How can a small helical protein grip a surface where flexible methionines and other nonpolar side chains lie among polar glutamines and serines? This is the problem posed by a largely helical site on the bacterial nucleoid-associated protein DDZ13_03340. A binder has to cover the greasy patches without stranding the polar groups beside them.

Target sequence: MAGVGKLLKQAQKMQKQMEAIQEELAETILEVSSGGGAITIKINGQGDMQSIKIDPEFLKEDAEFVEETLLAAVQEASAKAKETSEEAMSAVSGGMGGFPGLM

Starting minibinder, 77 residues: SAYTEYFREATKVYIELLRALRRVEEAIERGGTEELERDRREKLEAIRRIGRIIAYLIRFGPPGLAEEFIEAMRRAQ

In silico complex, binder last:
Amino acid sequence: MAGVGKLLKQAQKMQKQMEAIQEELAETILEVSSGGGAITIKINGQGDMQSIKIDPEFLKEDAEFVEETLLAAVQEASAKAKETSEEAMSAVSGGMGGFPGLM
Amino acid sequence: SAYTEYFREATKVYIELLRALRRVEEAIERGGTEELERDRREKLEAIRRIGRIIAYLIRFGPPGLAEEFIEAMRRAQ
């Protein structure tokens, strides 16, 4: 059964690559700020939010303004996590992720 | 996207493994051996590994990958 060993090795390689990416993204902490630093969000590379910190002085602002600023921060955090995960995936989906020796 | 590129490679490997498994199962029907049964088990394990990768990519990748997978499976039959 020629080529079967290549398929099994490819499956193992892809599994190891995905496990490494998932671990790397889980450990990567990204930070965004909005409102001139009034709101700071930490999110990991998998898109899991870790913390939200709001300056107590900012909470004195109008509720609608606080809510709008927070929503912007959340959306930016999510976008940054997505960009980071796509960059990690790009490293394995490019030429580095193919079968060895393919021409 | 990078998710789509990796998904297509994983789907290709998945389909090729299914074809290889079918050939082993046909060989077992003609006269099974311990070597063939071990080969069958190894291929099943590899299929499950790639299947989990495909599921992950469908969940976290751009929309439309599930439909693309279903169509790829239909064409491979």

All structures and binding effects here come from a model's assessment of predicted interfaces, and none is measured. Each trial makes one substitution in the binder and compares it with the parent, the best design so far.

What does L57Y do on binder helix 2, where the leucine only grazes target M18 and M89? It is predicted to destabilize the complex greatly, and the parent stays. The variant has no reliable placement on the target, so its contacts are unknown. A larger, stiffer ring with a polar tip may fit poorly beside the two methionines.

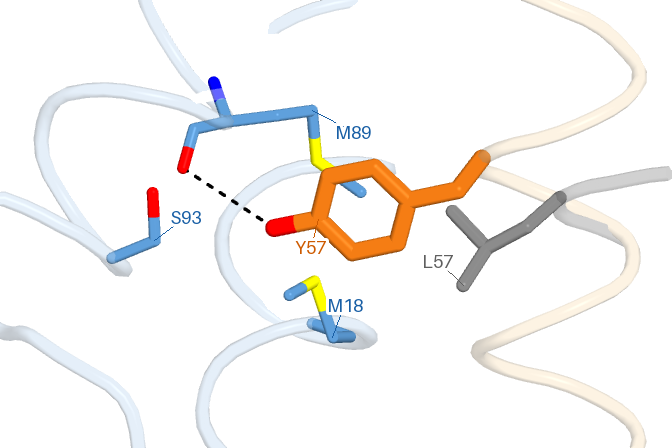
L57Y near target M18, M89 and S93, with the old side chain gray, the new one orange and target residues blue. The close-ups each come from a single predicted structure, whose polar contacts are dashed; the description keeps to bonds found in a majority of the models.

How does A2E fare in the binder's N-terminal loop, where alanine rests against target M89 and S90? The variant is inferior by the score and is dropped. Its binding geometry is uncertain, but a long, charged side chain may be hard to accommodate where a methyl group sat.

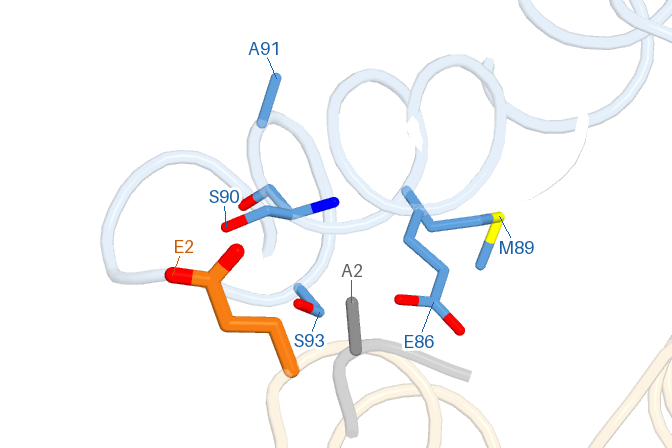
A2E, laid onto the parent's pose, near target E86, M89, S90 and S93.

What follows from V13S on helix 1, where valine lies against target Q10? The variant is predicted to bind far worse, and no trustworthy arrangement emerges. Serine offers less nonpolar surface than valine and is more costly to remove from water, and either could contribute.

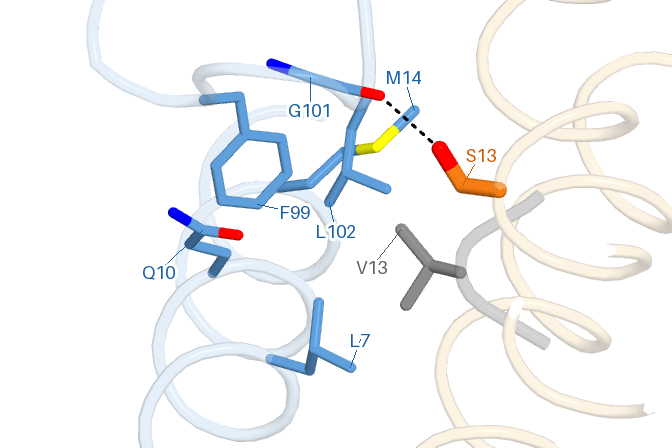
V13S with target L7, Q10, M14 and L102.

Does I50L matter, given that this helix 2 isoleucine meets target A11 and M14? The substitution is predicted to destabilize the complex, and the new contacts cannot be read with confidence. Because the two side chains are isomers, the likely issue is shape: leucine branches one carbon farther from the backbone.

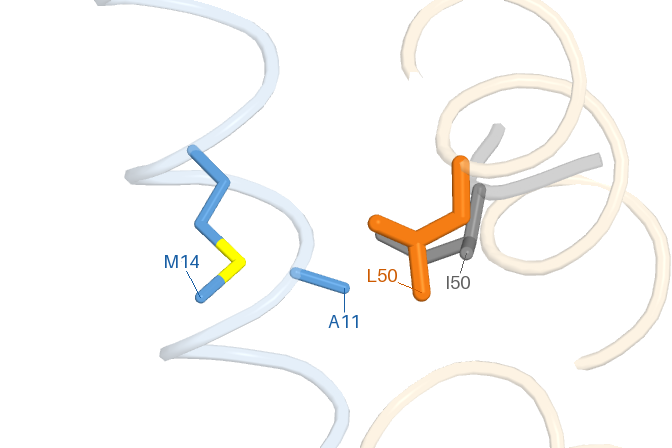
I50L beside target A11 and M14.

What is the effect of Y56K, at a helix 2 tyrosine that leans on target M18 and Q22? The variant is far inferior by the score and has no dependable pose. A flexible, charged lysine probably cannot replace the broad face that an aromatic ring offers to methionine.

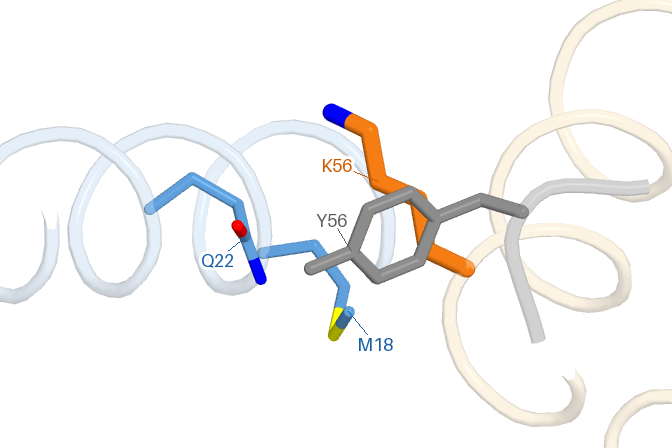
Y56K beside target M18 and Q22.

How does the complex respond to E42F, where the helix 2 glutamate just brushes target L8? It is predicted to be strongly destabilized. Phenylalanine beside leucine looks chemically reasonable, and with the binder's placement unresolved, the contacts do not explain the loss.

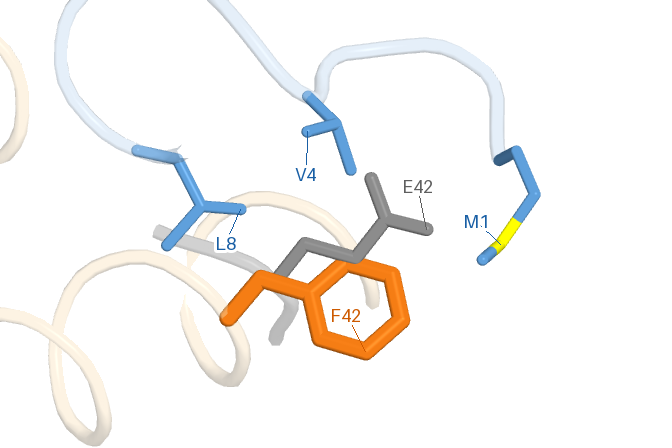
E42F with target M1, V4 and L8.

What happens with I53R, at a helix 2 isoleucine nestled among target M14, Q15 and M18? The variant is predicted to bind much worse, with no convincing docked structure. A plausible reason is that arginine brings bulk and charge between two methionines, where it would have to give up water.

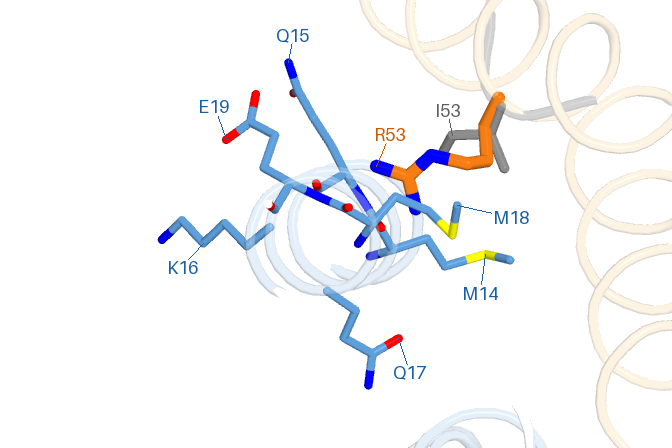
I53R, laid onto the parent's pose, near target M14, Q15, M18 and E19.

What comes of L17A, which shortens a helix 1 leucine in contact with target L7? It is inferior by the score, so leucine stays. The variant's contacts are uncertain, though losing a leucine pairing may matter in this parent if the neighboring contacts offer little support.

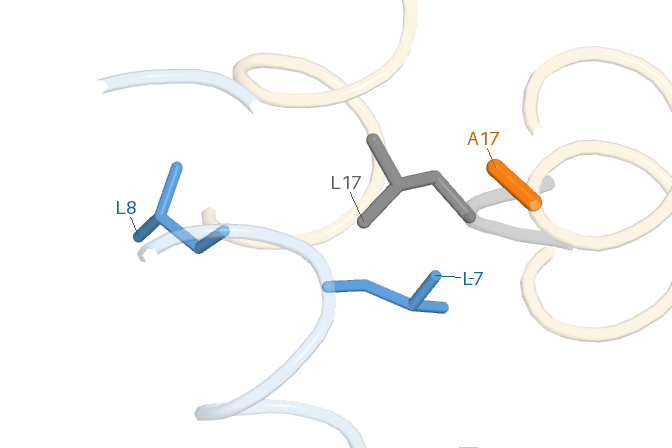
L17A near target L7 and L8.

How does D39A affect binding, when this helix 2 aspartate makes only glancing contact with target M1 and V4? It is predicted to destabilize the complex severely, and the starting design remains the parent. No clear pose results, and the sparse original contacts do not account for so large an effect. The carboxylate may be attracted to the target's nearby amino terminus.

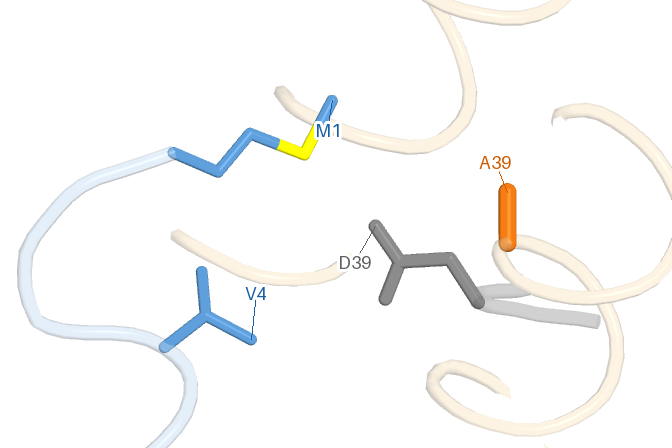
D39A, laid onto the parent's pose, with target M1 and V4.

What does K43L do on helix 2, where lysine lies against target V4? It is predicted to stabilize the complex, and the variant becomes the parent. Leucine touches both V4 and L8 of the target, probably suiting this nonpolar patch better than a charged residue does.

Nearby, binder D39 gains a hydrogen bond to the backbone of target M1 and contact with target V4, while binder E42 settles against target L8. At the other end, binder A2 loses contact with target M89, and binder Y3 and Y6 lose hydrogen bonds to target S85 and Q17, respectively. One substitution can thus shift contacts across the modelled interface.

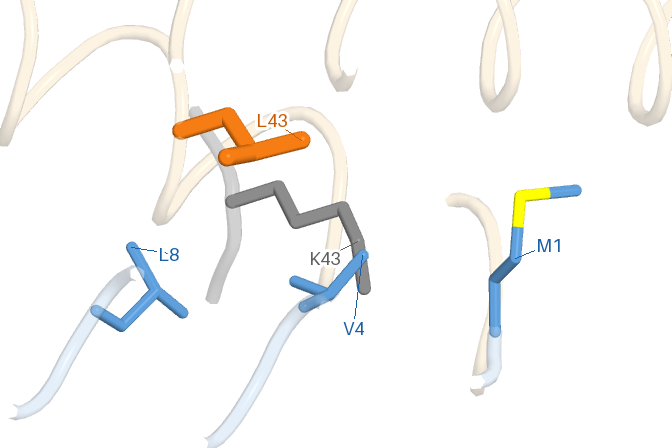
K43L with target M1, V4 and L8.

What changes with L43W, which replaces the leucine now touching target V4 and L8? The variant is about level by the score, so the parent keeps leucine. Tryptophan reaches the same two residues, but binder D39 and E42 lose their recent gains. Meanwhile, binder A2 regains target M89, and binder Y3 touches and hydrogen-bonds to target S85. These changes may offset each other, and nonpolar character seems to matter more than size at position 43.

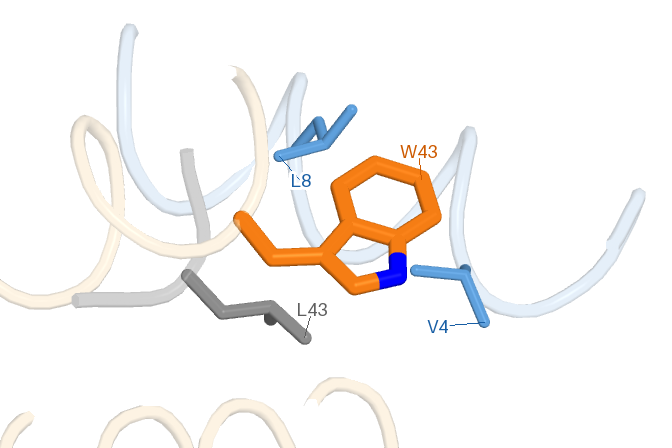
L43W beside target V4 and L8.

How does L36W fare, at a helix 2 leucine that scarcely reaches target M1? Predicted binding is essentially unchanged, and the substitution is not kept. Tryptophan makes equally marginal contact with that methionine, so its extra surface apparently goes unused.

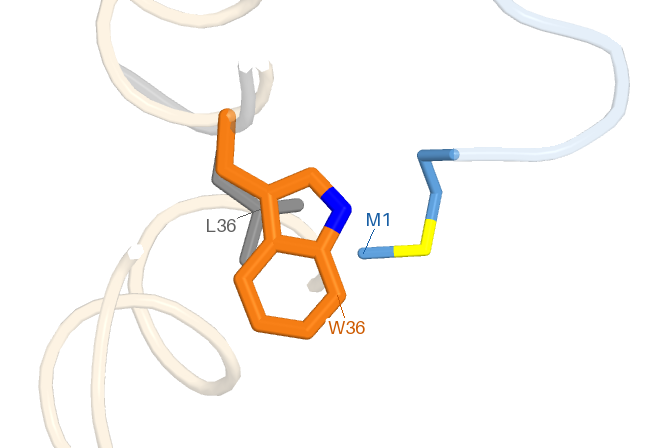
L36W near target M1.

What does L17A do in the parent carrying K43L, where binder L17 still meets target L7? This time the variant is predicted to bind about as well as the parent, which stays in place. Alanine hardly reaches target L7, and binder F60 loses contact with target Q46. Binder L43 may now secure this target helix well enough to make L17 dispensable, a reminder that a substitution's effect depends on its surroundings.

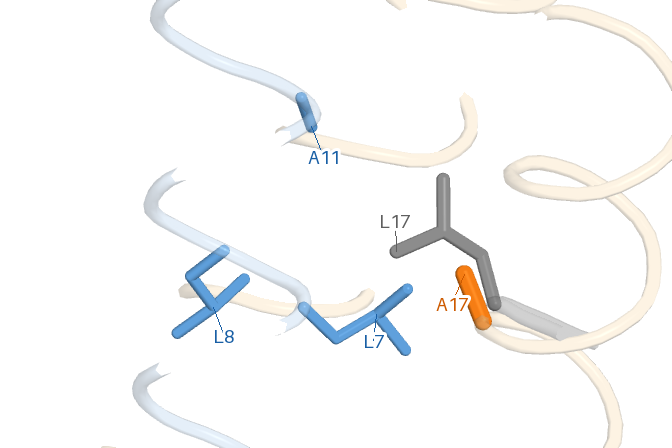
L17A with target L7, L8 and A11.

What results from Y3F, which removes the hydroxyl from a helix 1 tyrosine lying against target E86 and M89? The variant is superior by the score and becomes the parent. Phenylalanine keeps both contacts and adds target S85. Binder A2 regains target M89 and binder R49 hydrogen-bonds to target Q15, while binder Y56 loses a hydrogen bond to target S85 and binder F60 leaves target Q46. The hydroxyl had no hydrogen bond to the target in the preceding parent, so removing it may spare the cost of burying an unpaired polar group.

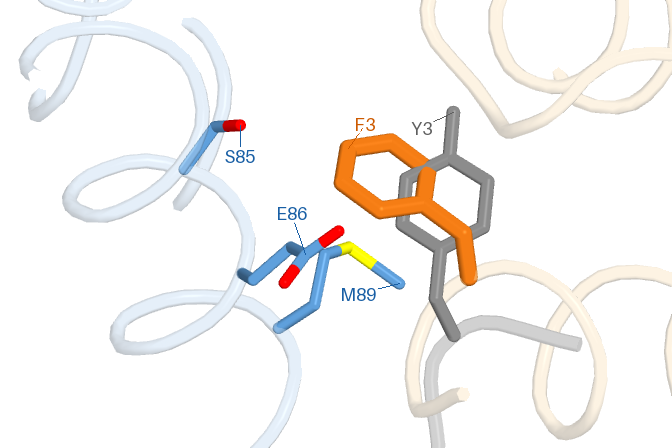
Y3F, with the old binder laid onto the new pose, near target S85, E86 and M89.

What is the effect of R49A, at a helix 2 arginine that both touches and hydrogen-bonds to target Q15? The predicted stability of the complex is about the same, and the parent retains arginine. Alanine still contacts the glutamine but cannot form the side-chain hydrogen bond. That bond probably adds little, perhaps because water can satisfy both partners just as well.

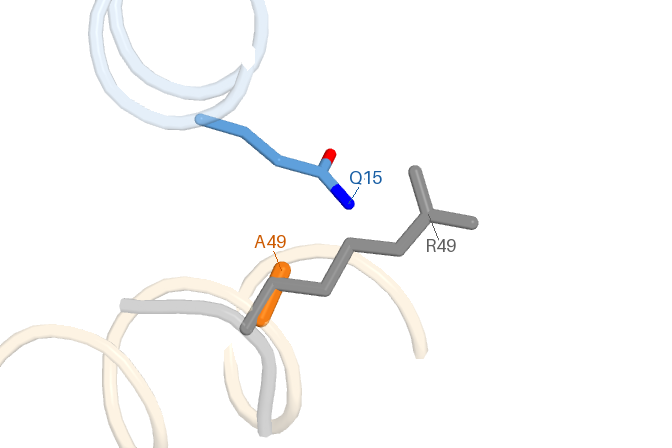
R49A beside target Q15.

How does E5P play out near the start of helix 1, where glutamate only skims target S93? The variant is predicted to bind better and is carried forward as the parent. Proline sits against target S93, and binder S1 gains a hydrogen bond to target E86. Proline disrupts the middle of a helix but is often accepted in the first turn, where it may steady the backbone while its ring supplies a compact contact. Removing the negative charge could also contribute.

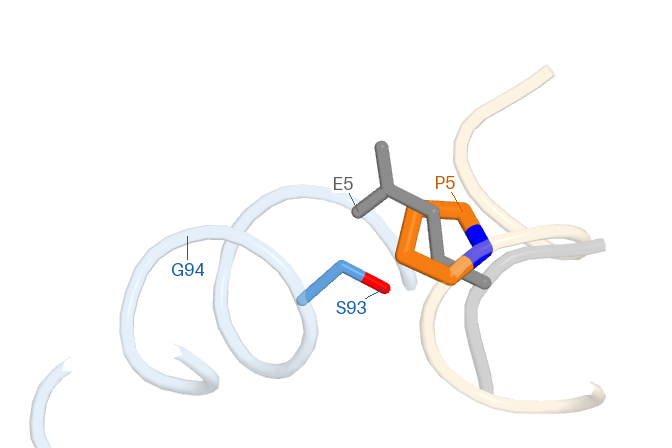
E5P near target S93 and G94.

What follows from F3W, which enlarges the binder ring resting on target S85, E86 and M89? It is predicted to destabilize the complex, so phenylalanine stays. Tryptophan keeps target S85 and M89 and reaches target M18, I21 and L25, but leaves target E86. Binder Y6 also loses its hydrogen bond to target Q17. The larger ring may disturb the neighboring fit, so touching more residues need not mean better predicted binding.

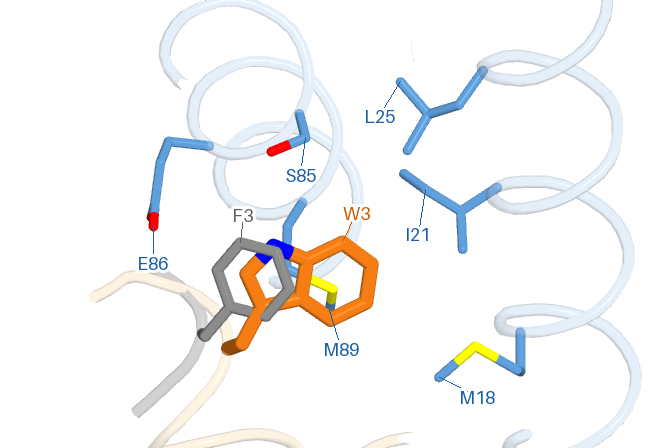
F3W among target M18, I21, L25, S85, E86 and M89.

Does E35L make a difference, at a helix 2 glutamate on the fringe of target M1? The variant is comparable by the score and is not adopted. Leucine forms no consistent contact with the target, which suggests that this position lies too far out for a nonpolar side chain to help.

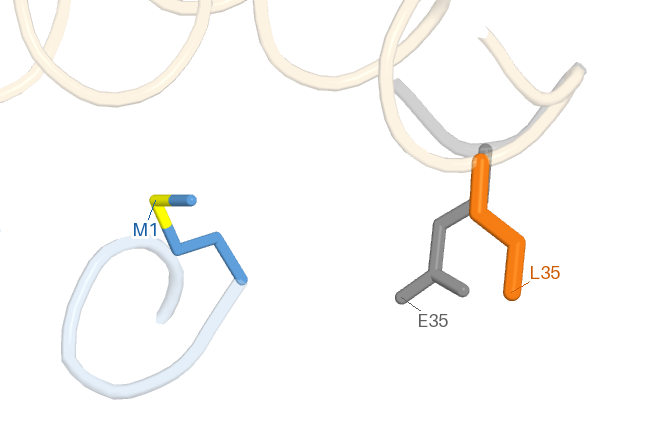
E35L near target M1.

The best design overall carries Y3F/E5P/K43L. It is far superior to the starting design by the score, and its interface is predicted with confidence.

Its sequence: SAFTPYFREATKVYIELLRALRRVEEAIERGGTEELERDRRELLEAIRRIGRIIAYLIRFGPPGLAEEFIEAMRRAQ

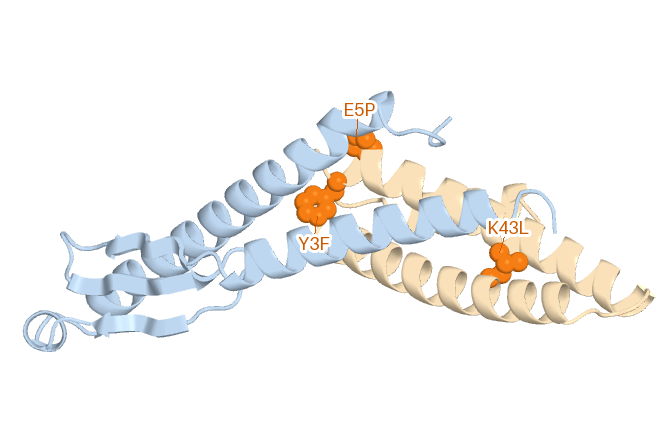
The whole final complex, with the target pale blue, the binder pale orange and the side chains of Y3F/E5P/K43L as orange spheres.

For this target, the predictions favor well-fitted nonpolar contacts along two binder helices. In the middle of the interface, binder V13, I50, I53, Y56 and L57 cover the stretch around target A11, M14 and M18. They favor keeping aliphatic side chains at 13, 50, 53 and 57 and an aromatic ring at 56. Binder Y6 adds methionine contacts and hydrogen bonds there, although no trial tests it.

Near the target's amino terminus, the predictions favor a nonpolar residue at binder position 43, with leucine sufficient against target V4 and L8, alongside aspartate at binder position 39. At the opposite end, against target S85 to S93, they favor a small alanine at binder position 2, phenylalanine at 3 and proline at 5. The substitutions tried at binder positions 17, 35, 36 and 49 make little difference in parents carrying K43L.

The changes to avoid are charge at binder positions 2, 53 and 56, serine at 13, altered branching at 50, loss of the carboxylate at 39, aromatic bulk at 42 and 57, and tryptophan at 3. All but the last are tested only in the starting design, so their predicted cost may differ in another parent.